# Side-chain changes in a minibinder against a Sphingomonas HIT family protein

The target is a HIT family protein from Sphingomonas.

Target sequence: MMMKRIGLIASMTLLAGCATIPAPRVTPAAQAQALIPGSYEQNNIFAKIIRGEASAARVYEDDAVVAFMDIQPVERGHVLVISKTSKARNLLEIDLADLDKIMAVARRVGQAQMKALGANGFSIEQNNAYGQTVFHLHVHVIPRYRGQPWGEKGGPRQTVEQLTPDAERIKAELPAN

Starting binder sequence: MSDEERILFALRYELGVLAADDPDDSPIDEAVESLEEIIKSGITYAEFYNPKLNVIIRYRKEGNLYYFDVEKLKR

Here is the predicted structure of the unmutated complex.
Amino acid sequence: MMMKRIGLIASMTLLAGCATIPAPRVTPAAQAQALIPGSYEQNNIFAKIIRGEASAARVYEDDAVVAFMDIQPVERGHVLVISKTSKARNLLEIDLADLDKIMAVARRVGQAQMKALGANGFSIEQNNAYGQTVFHLHVHVIPRYRGQPWGEKGGPRQTVEQLTPDAERIKAELPAN
Amino acid sequence: MSDEERILFALRYELGVLAADDPDDSPIDEAVESLEEIIKSGITYAEFYNPKLNVIIRYRKEGNLYYFDVEKLKR
């Protein structure tokens, strides 16, 4: 049985000796763990999308990255971009090389949203710990439309069928690498 | 958002993705409402089945930490 959790634990190993006991060295990864405790949950919903165990209206996919439509879009055409190969939950944990691959795709998605959907720009949003719903690092690429209210919250749930026309429009306009 | 609200939002989102091919929100609403009632009741462990989504939802509270798991059953 696997449970989703909102909090976490930390641990430390201490070695005893005759004179003094040196404090454990805190690595950059251990420093990040102390600030945002927890571990990657193998069956989180984005991991299920990656493994094909949940459906998504996909916009882009290669060996390292997948982009798909958010089912509760902040704006029409809202896309999520995630790593397929990194188990990083947040920005503190991710290898910069993996983040680079995500952001390269996010750039292409933003351009495609402007061309395909007539967006006048786009926002990038990435949340860490508090404010983060799924603990698999995801970059929001949110199209923005002149003259419309600025959306801040996810909208009504959409089905893959409802999202597919825009996913195909964005996919068709993805610029080459 | 309270921790209780966060777990309800997280459950709603996960069920929404699992049901991404079905426009009917009523089983998602029902499941989220059931968990909300469980949390309000003070029960610290529950397991319940949603037949429309074909999932088992498991909930556990340990101190101030909330956990849930969704198992999609094969058909």

All structures and effects on binding described here come from computation, and none has been tested experimentally.

## The two helices and their target partners

When D25W and R60M enter the binder together, predicted affinity falls sharply. Asp25, in the second helix, forms a salt bridge with target Arg157, which tryptophan cannot reproduce, while Arg60, in the second strand, has no regular target partner. The variant cannot be placed reliably, and the lost charge pair is only a plausible cause.

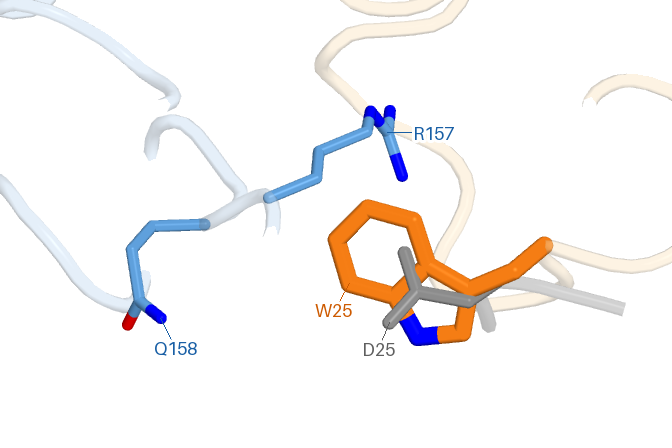
D25W is shown near target Arg157 and Gln158, with the old side chain gray, the new one orange and target residues blue. Throughout, dashed lines are the polar contacts of just the one model drawn; a bond that most other predictions lack is treated as absent in the text.

The E14H swap probably makes a better binder. Glu14, in the first helix, lies against target Ile45 and pairs with target Lys48. Histidine keeps the packing but gives up the salt bridge, and in the shifted pose binder Arg6 gains a hydrogen bond to target Tyr130. The charge pair thus seems dispensable, although the contacts only partly explain the gain. This variant becomes the baseline.

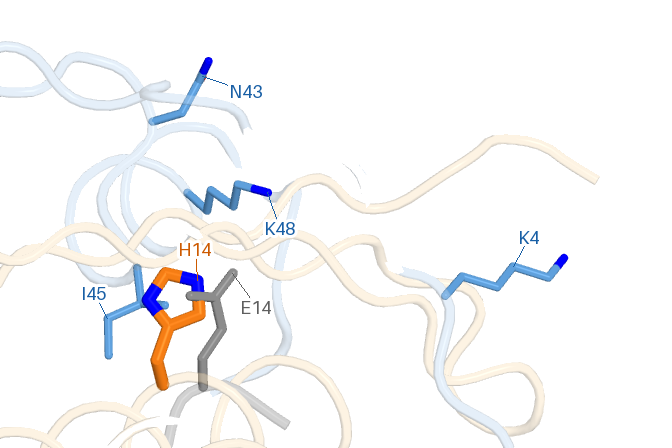
E14H is shown with target Lys4, Asn43, Ile45 and Lys48.

Bearing D3M and Y13W, both in the first helix, the binder is predicted to bind much less strongly. Methionine trades the hydrogen bond from Asp3 to target Tyr130 for packing against Tyr130 and Gly131. Tyr13 nestles among target Ile45, Phe46, Asp70, Ile71, Gln72 and Thr133. The larger tryptophan keeps the hydrogen bond to Asp70 and reaches Phe68 and Leu80, but leaves Thr133. As the pose moves, binder Arg6 loses target Tyr130, so the extra bulk may come at a cost elsewhere.

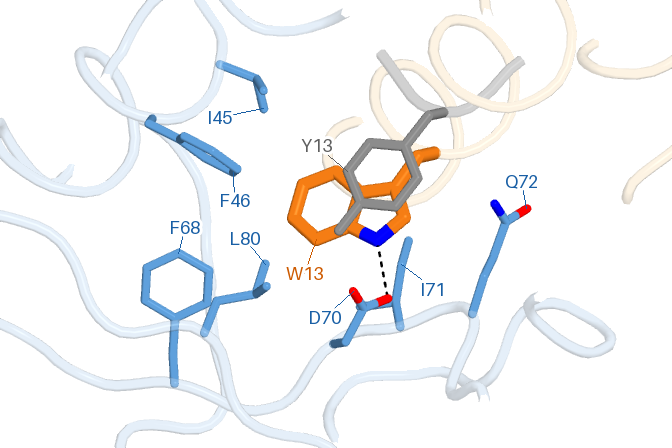
Y13W is shown among target Ile45, Phe46, Phe68, Asp70, Ile71, Gln72 and Leu80.

With R6F and Y45E in the binder, modeled affinity drops steeply. Arg6 packs against and hydrogen-bonds to target Tyr130, and phenylalanine lacks the donor groups for such a bond. Binder Tyr45, in the first strand, only grazes target residues 7 to 9, but glutamate could disturb the binder's own sheet. No dependable pose emerges, and either swap could be responsible.

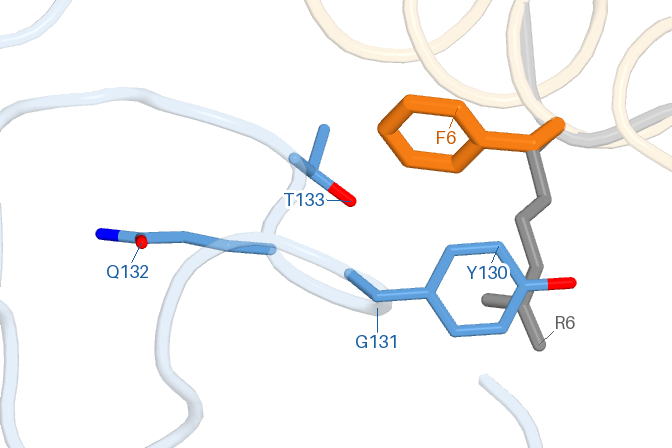
R6F is laid onto the earlier design's pose beside target Tyr130, Gly131, Gln132 and Thr133.

## The sheet and the margins of the interface

The pairing of A46D and Y59E probably yields a far worse binder. Neither Ala46, in the first strand, nor Tyr59, in the second, holds a consistent target contact, yet the modeled complex becomes uncertain. The interface does not explain this, though acids replacing largely nonpolar side chains may unsettle the fold.

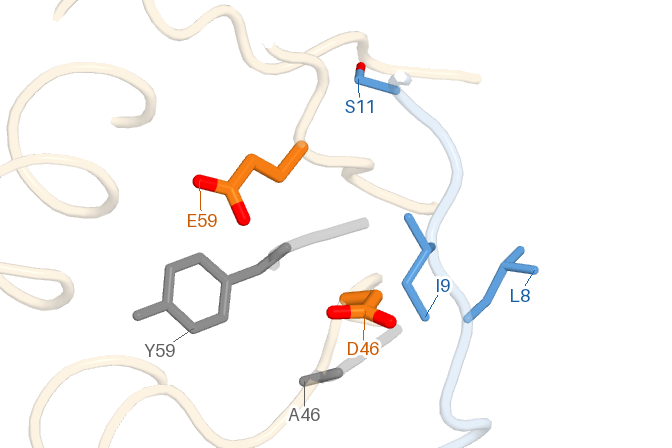
A46D and Y59E are laid onto the earlier design's pose near target Leu8, Ile9 and Ser11.

Carrying S34A, the binder is expected to bind with about the same strength. Neither serine nor alanine at this second-helix position engages the target steadily. The pose shifts, but the hydroxyl appears unnecessary, and the baseline stays.

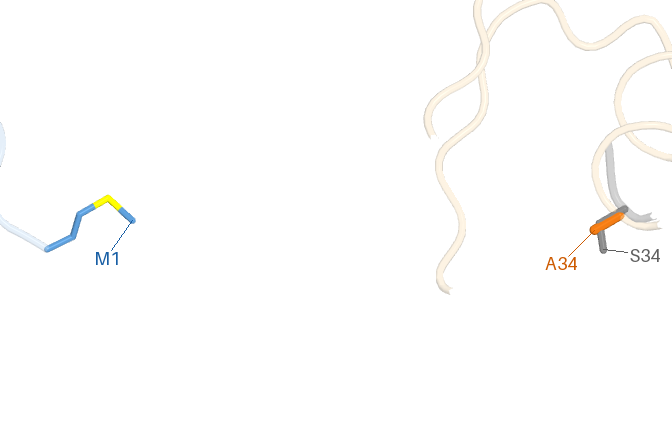
S34A is shown with target Met1.

When A19G is introduced at the end of the first helix, predicted affinity holds. Ala19 hydrogen-bonds to target Arg157 through its backbone, which glycine does equally well. Elsewhere, binder His14 gains a hydrogen bond to target Lys48, while binder Arg6 and Asp21 let go of target Tyr130 and Ser55, respectively. The swap is not retained.

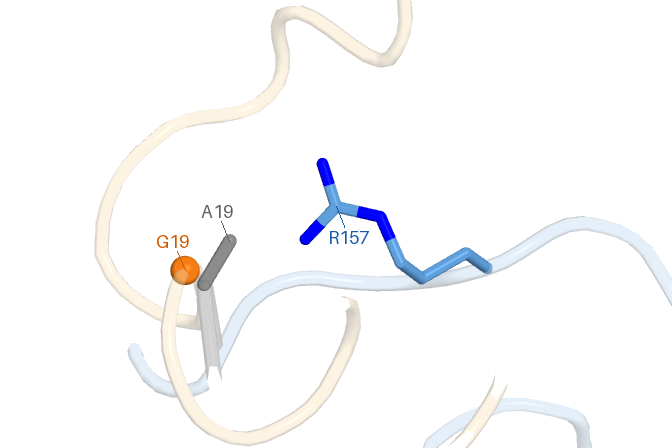
A19G is shown beside target Arg157.

I28R, in the second helix, probably gives a worse binder. Ile28 offers an uncharged surface to target Arg157. Arginine still packs there and adds a hydrogen bond to target Gln72, but it brings positive charges close together. That repulsion may outweigh the new bond, and binder Arg6 also parts from target Tyr130.

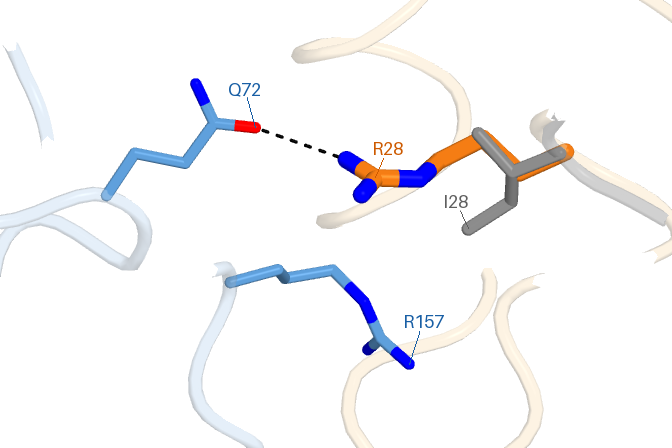
I28R is shown with target Gln72 and Arg157, the old binder laid onto the new pose.

Bearing L18D and L65W, the binder is predicted to bind less strongly. Leu18, in the first helix, merely brushes target Lys48, whereas aspartate forms a salt bridge with it. In the third strand, tryptophan reaches target Ile36, Pro37 and Ala129, where Leu65 has no stable contact. However, binder Pro23 and Ile28 separate from target Thr159 and Arg157, suggesting that the new contacts favor a poorer overall fit.

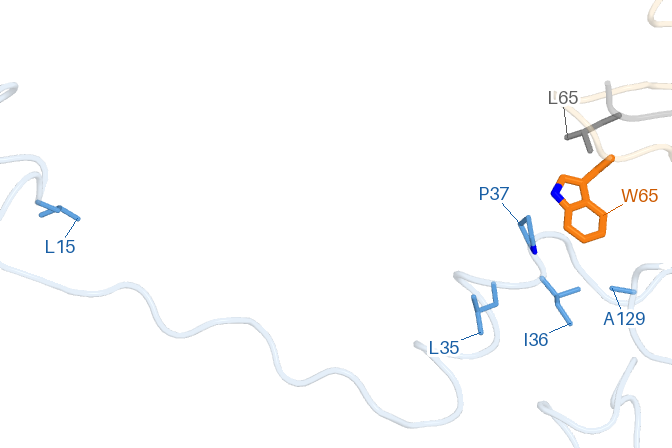
L65W is shown with target Leu15, Leu35, Ile36, Pro37 and Ala129.

When D25Y and S34K are combined, computed affinity falls a long way. Tyrosine packs against and hydrogen-bonds to target Arg157, but cannot supply the negative charge of Asp25. Lys34, like the serine, finds no lasting partner. Binder Pro23 and Ile28 again lose their packing, consistent with the salt bridge securing this region, although the swaps are not tested separately.

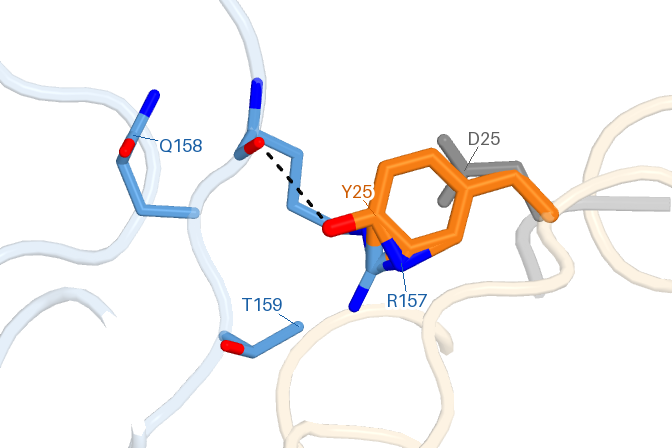
D25Y is shown beside target Arg157, Gln158 and Thr159.

L18D with R60I probably produces a much poorer binder. Here Asp18 forms no salt bridge with target Lys48, and position 60 remains without a steady contact. The backbones of binder Ala19 and Ala20 lose their hydrogen bonds to target Arg157 and Val160, and binder Arg6 loses its bond to target Tyr130. Both Asp18 variants fare worse, hinting that leucine suits this position better, though each carries a second swap.

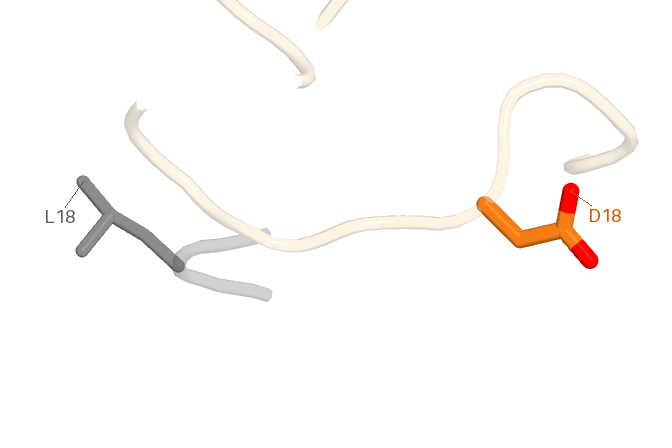
L18D is shown with the old binder laid onto the new pose and no target residue close enough to draw.

## The first helix and the first strand

Carrying D3E and F9A, the binder is expected to bind more strongly. Glu3 gives up the hydrogen bond from Asp3 to target Tyr130, and Ala9 barely reaches target Thr133, against which Phe9 packs. In the new pose, binder Arg6 leaves target Tyr130 to pack against Phe135 and hydrogen-bond to the Thr133 backbone. Binder Tyr13 gains a hydrogen bond to the backbone of target Ile71. Removing the ring may let the helix settle differently, but neither swap can be credited alone. Both enter the baseline.

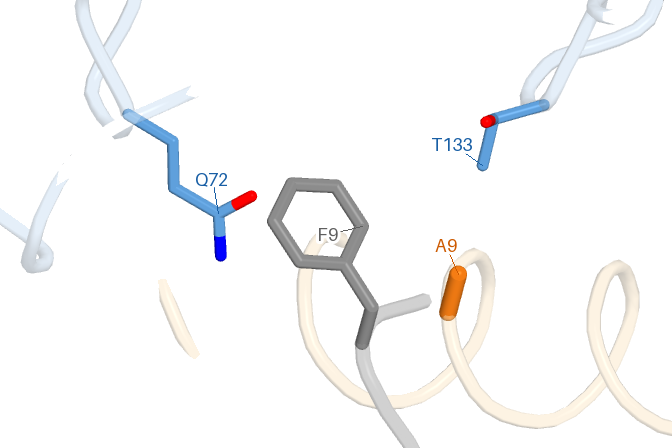
F9A is shown with target Gln72 and Thr133.

With E4K in the first helix, predicted affinity is essentially unchanged. Neither side chain makes a persistent target contact, which probably explains why reversing the charge matters so little. The baseline keeps Glu4.

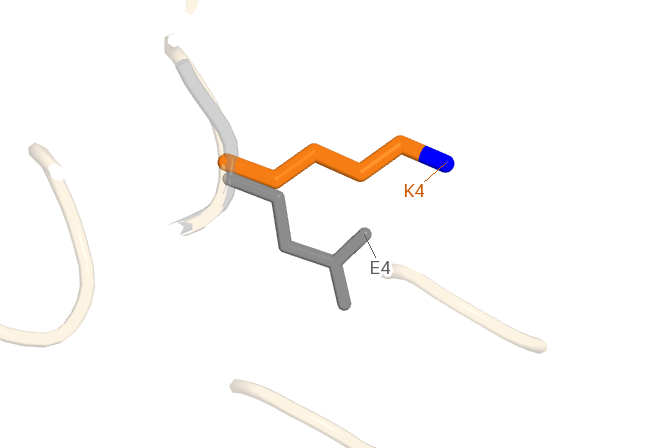
E4K is shown with no target residue near enough to draw.

Y13W together with Y45F probably makes a worse binder. Tryptophan keeps the hydrogen bond to target Asp70 and adds packing against target Ile45 and Leu80, but lacks tyrosine's bond to the Ile71 backbone. Binder His14, Val17 and Leu18 lose packing against target Asn44, Ile71 and Ile45, respectively. Binder position 45 has no steady contact before or after, so the larger ring is the likelier cause, perhaps by displacing its neighbors.

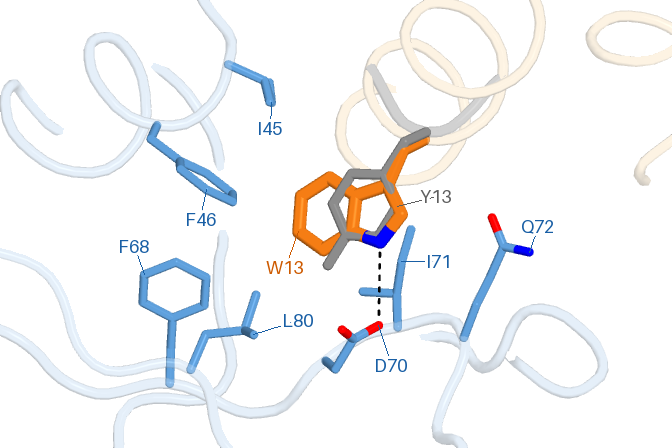
Y13W is shown within the group of target Ile45, Phe46, Phe68, Asp70, Ile71, Gln72 and Leu80.

Bearing Y13K and D25W, the binder is predicted to bind far less strongly. Lysine could in principle pair with target Asp70, but it lacks the ring that Tyr13 sets against target Phe46 and Ile71. Tryptophan again removes the salt bridge to target Arg157. No trustworthy pose results, leaving each swap's share unknown.

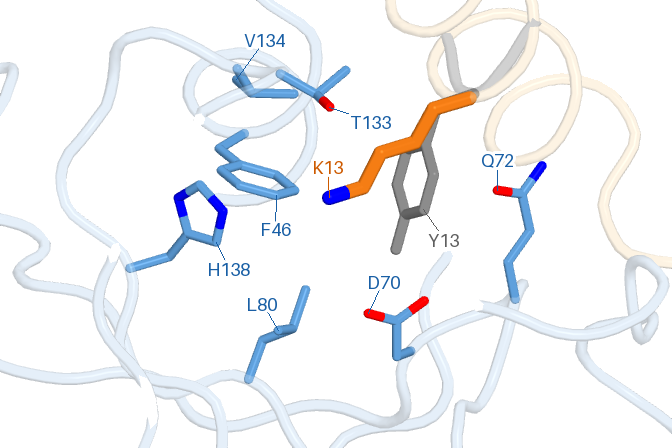
Y13K is laid onto the earlier design's pose among target Phe46, Asp70, Gln72, Leu80, Thr133, Val134 and His138.

When N50Q lengthens an amide side chain in the first strand, modeled affinity holds. Neither residue contacts the target consistently, and the baseline is unchanged.

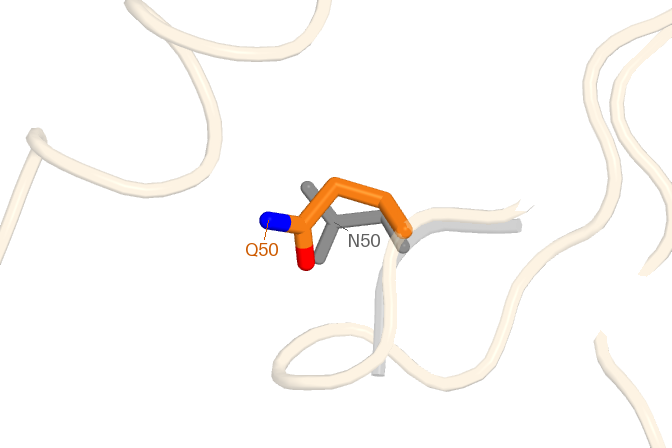
N50Q is shown without target residues, none being close enough to draw.

## What the target asks of a binder

The best design carries D3E, F9A and E14H. It is predicted to bind far better than the starting design, with a confidently modeled interface.

Final binder sequence: MSEEERILAALRYHLGVLAADDPDDSPIDEAVESLEEIIKSGITYAEFYNPKLNVIIRYRKEGNLYYFDVEKLKR

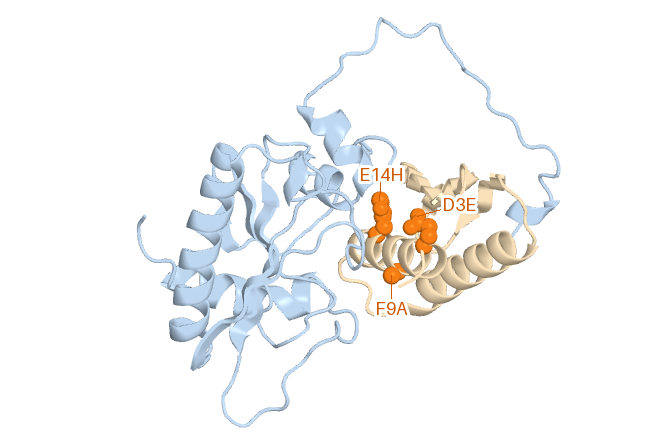
The final complex is shown with the target pale blue, the binder pale orange and side chains that differ from the start as orange spheres.

The predictions favor an interface centered on the binder's first helix. Position 13 suits tyrosine, which packs against target Phe46, Ile71 and Gln72 while hydrogen-bonding to Asp70 and the Ile71 backbone. Histidine is preferred to glutamate at 14, where it finally packs against target Asn44 and Ile45 and hydrogen-bonds to Lys48. Nonpolar Val17 and Leu18 cover target Ile45. Arginine at 6 reaches target Thr133 and Phe135, in a pose obtained with alanine at 9 and glutamate at 3 together.

In the second helix, the models favor an acid at 25 and an uncharged side chain at 28, both facing target Arg157. Positions 4, 19, 34 and 50 tolerate the single swaps tried.

The predictions argue against a positive charge at 28 and, on the evidence of paired swaps only, against aromatics at 25, tryptophan or lysine at 13, phenylalanine at 6, aspartate at 18 and new acids in the sheet. Added local contacts appear to be of little value when they cost the binder its fit elsewhere.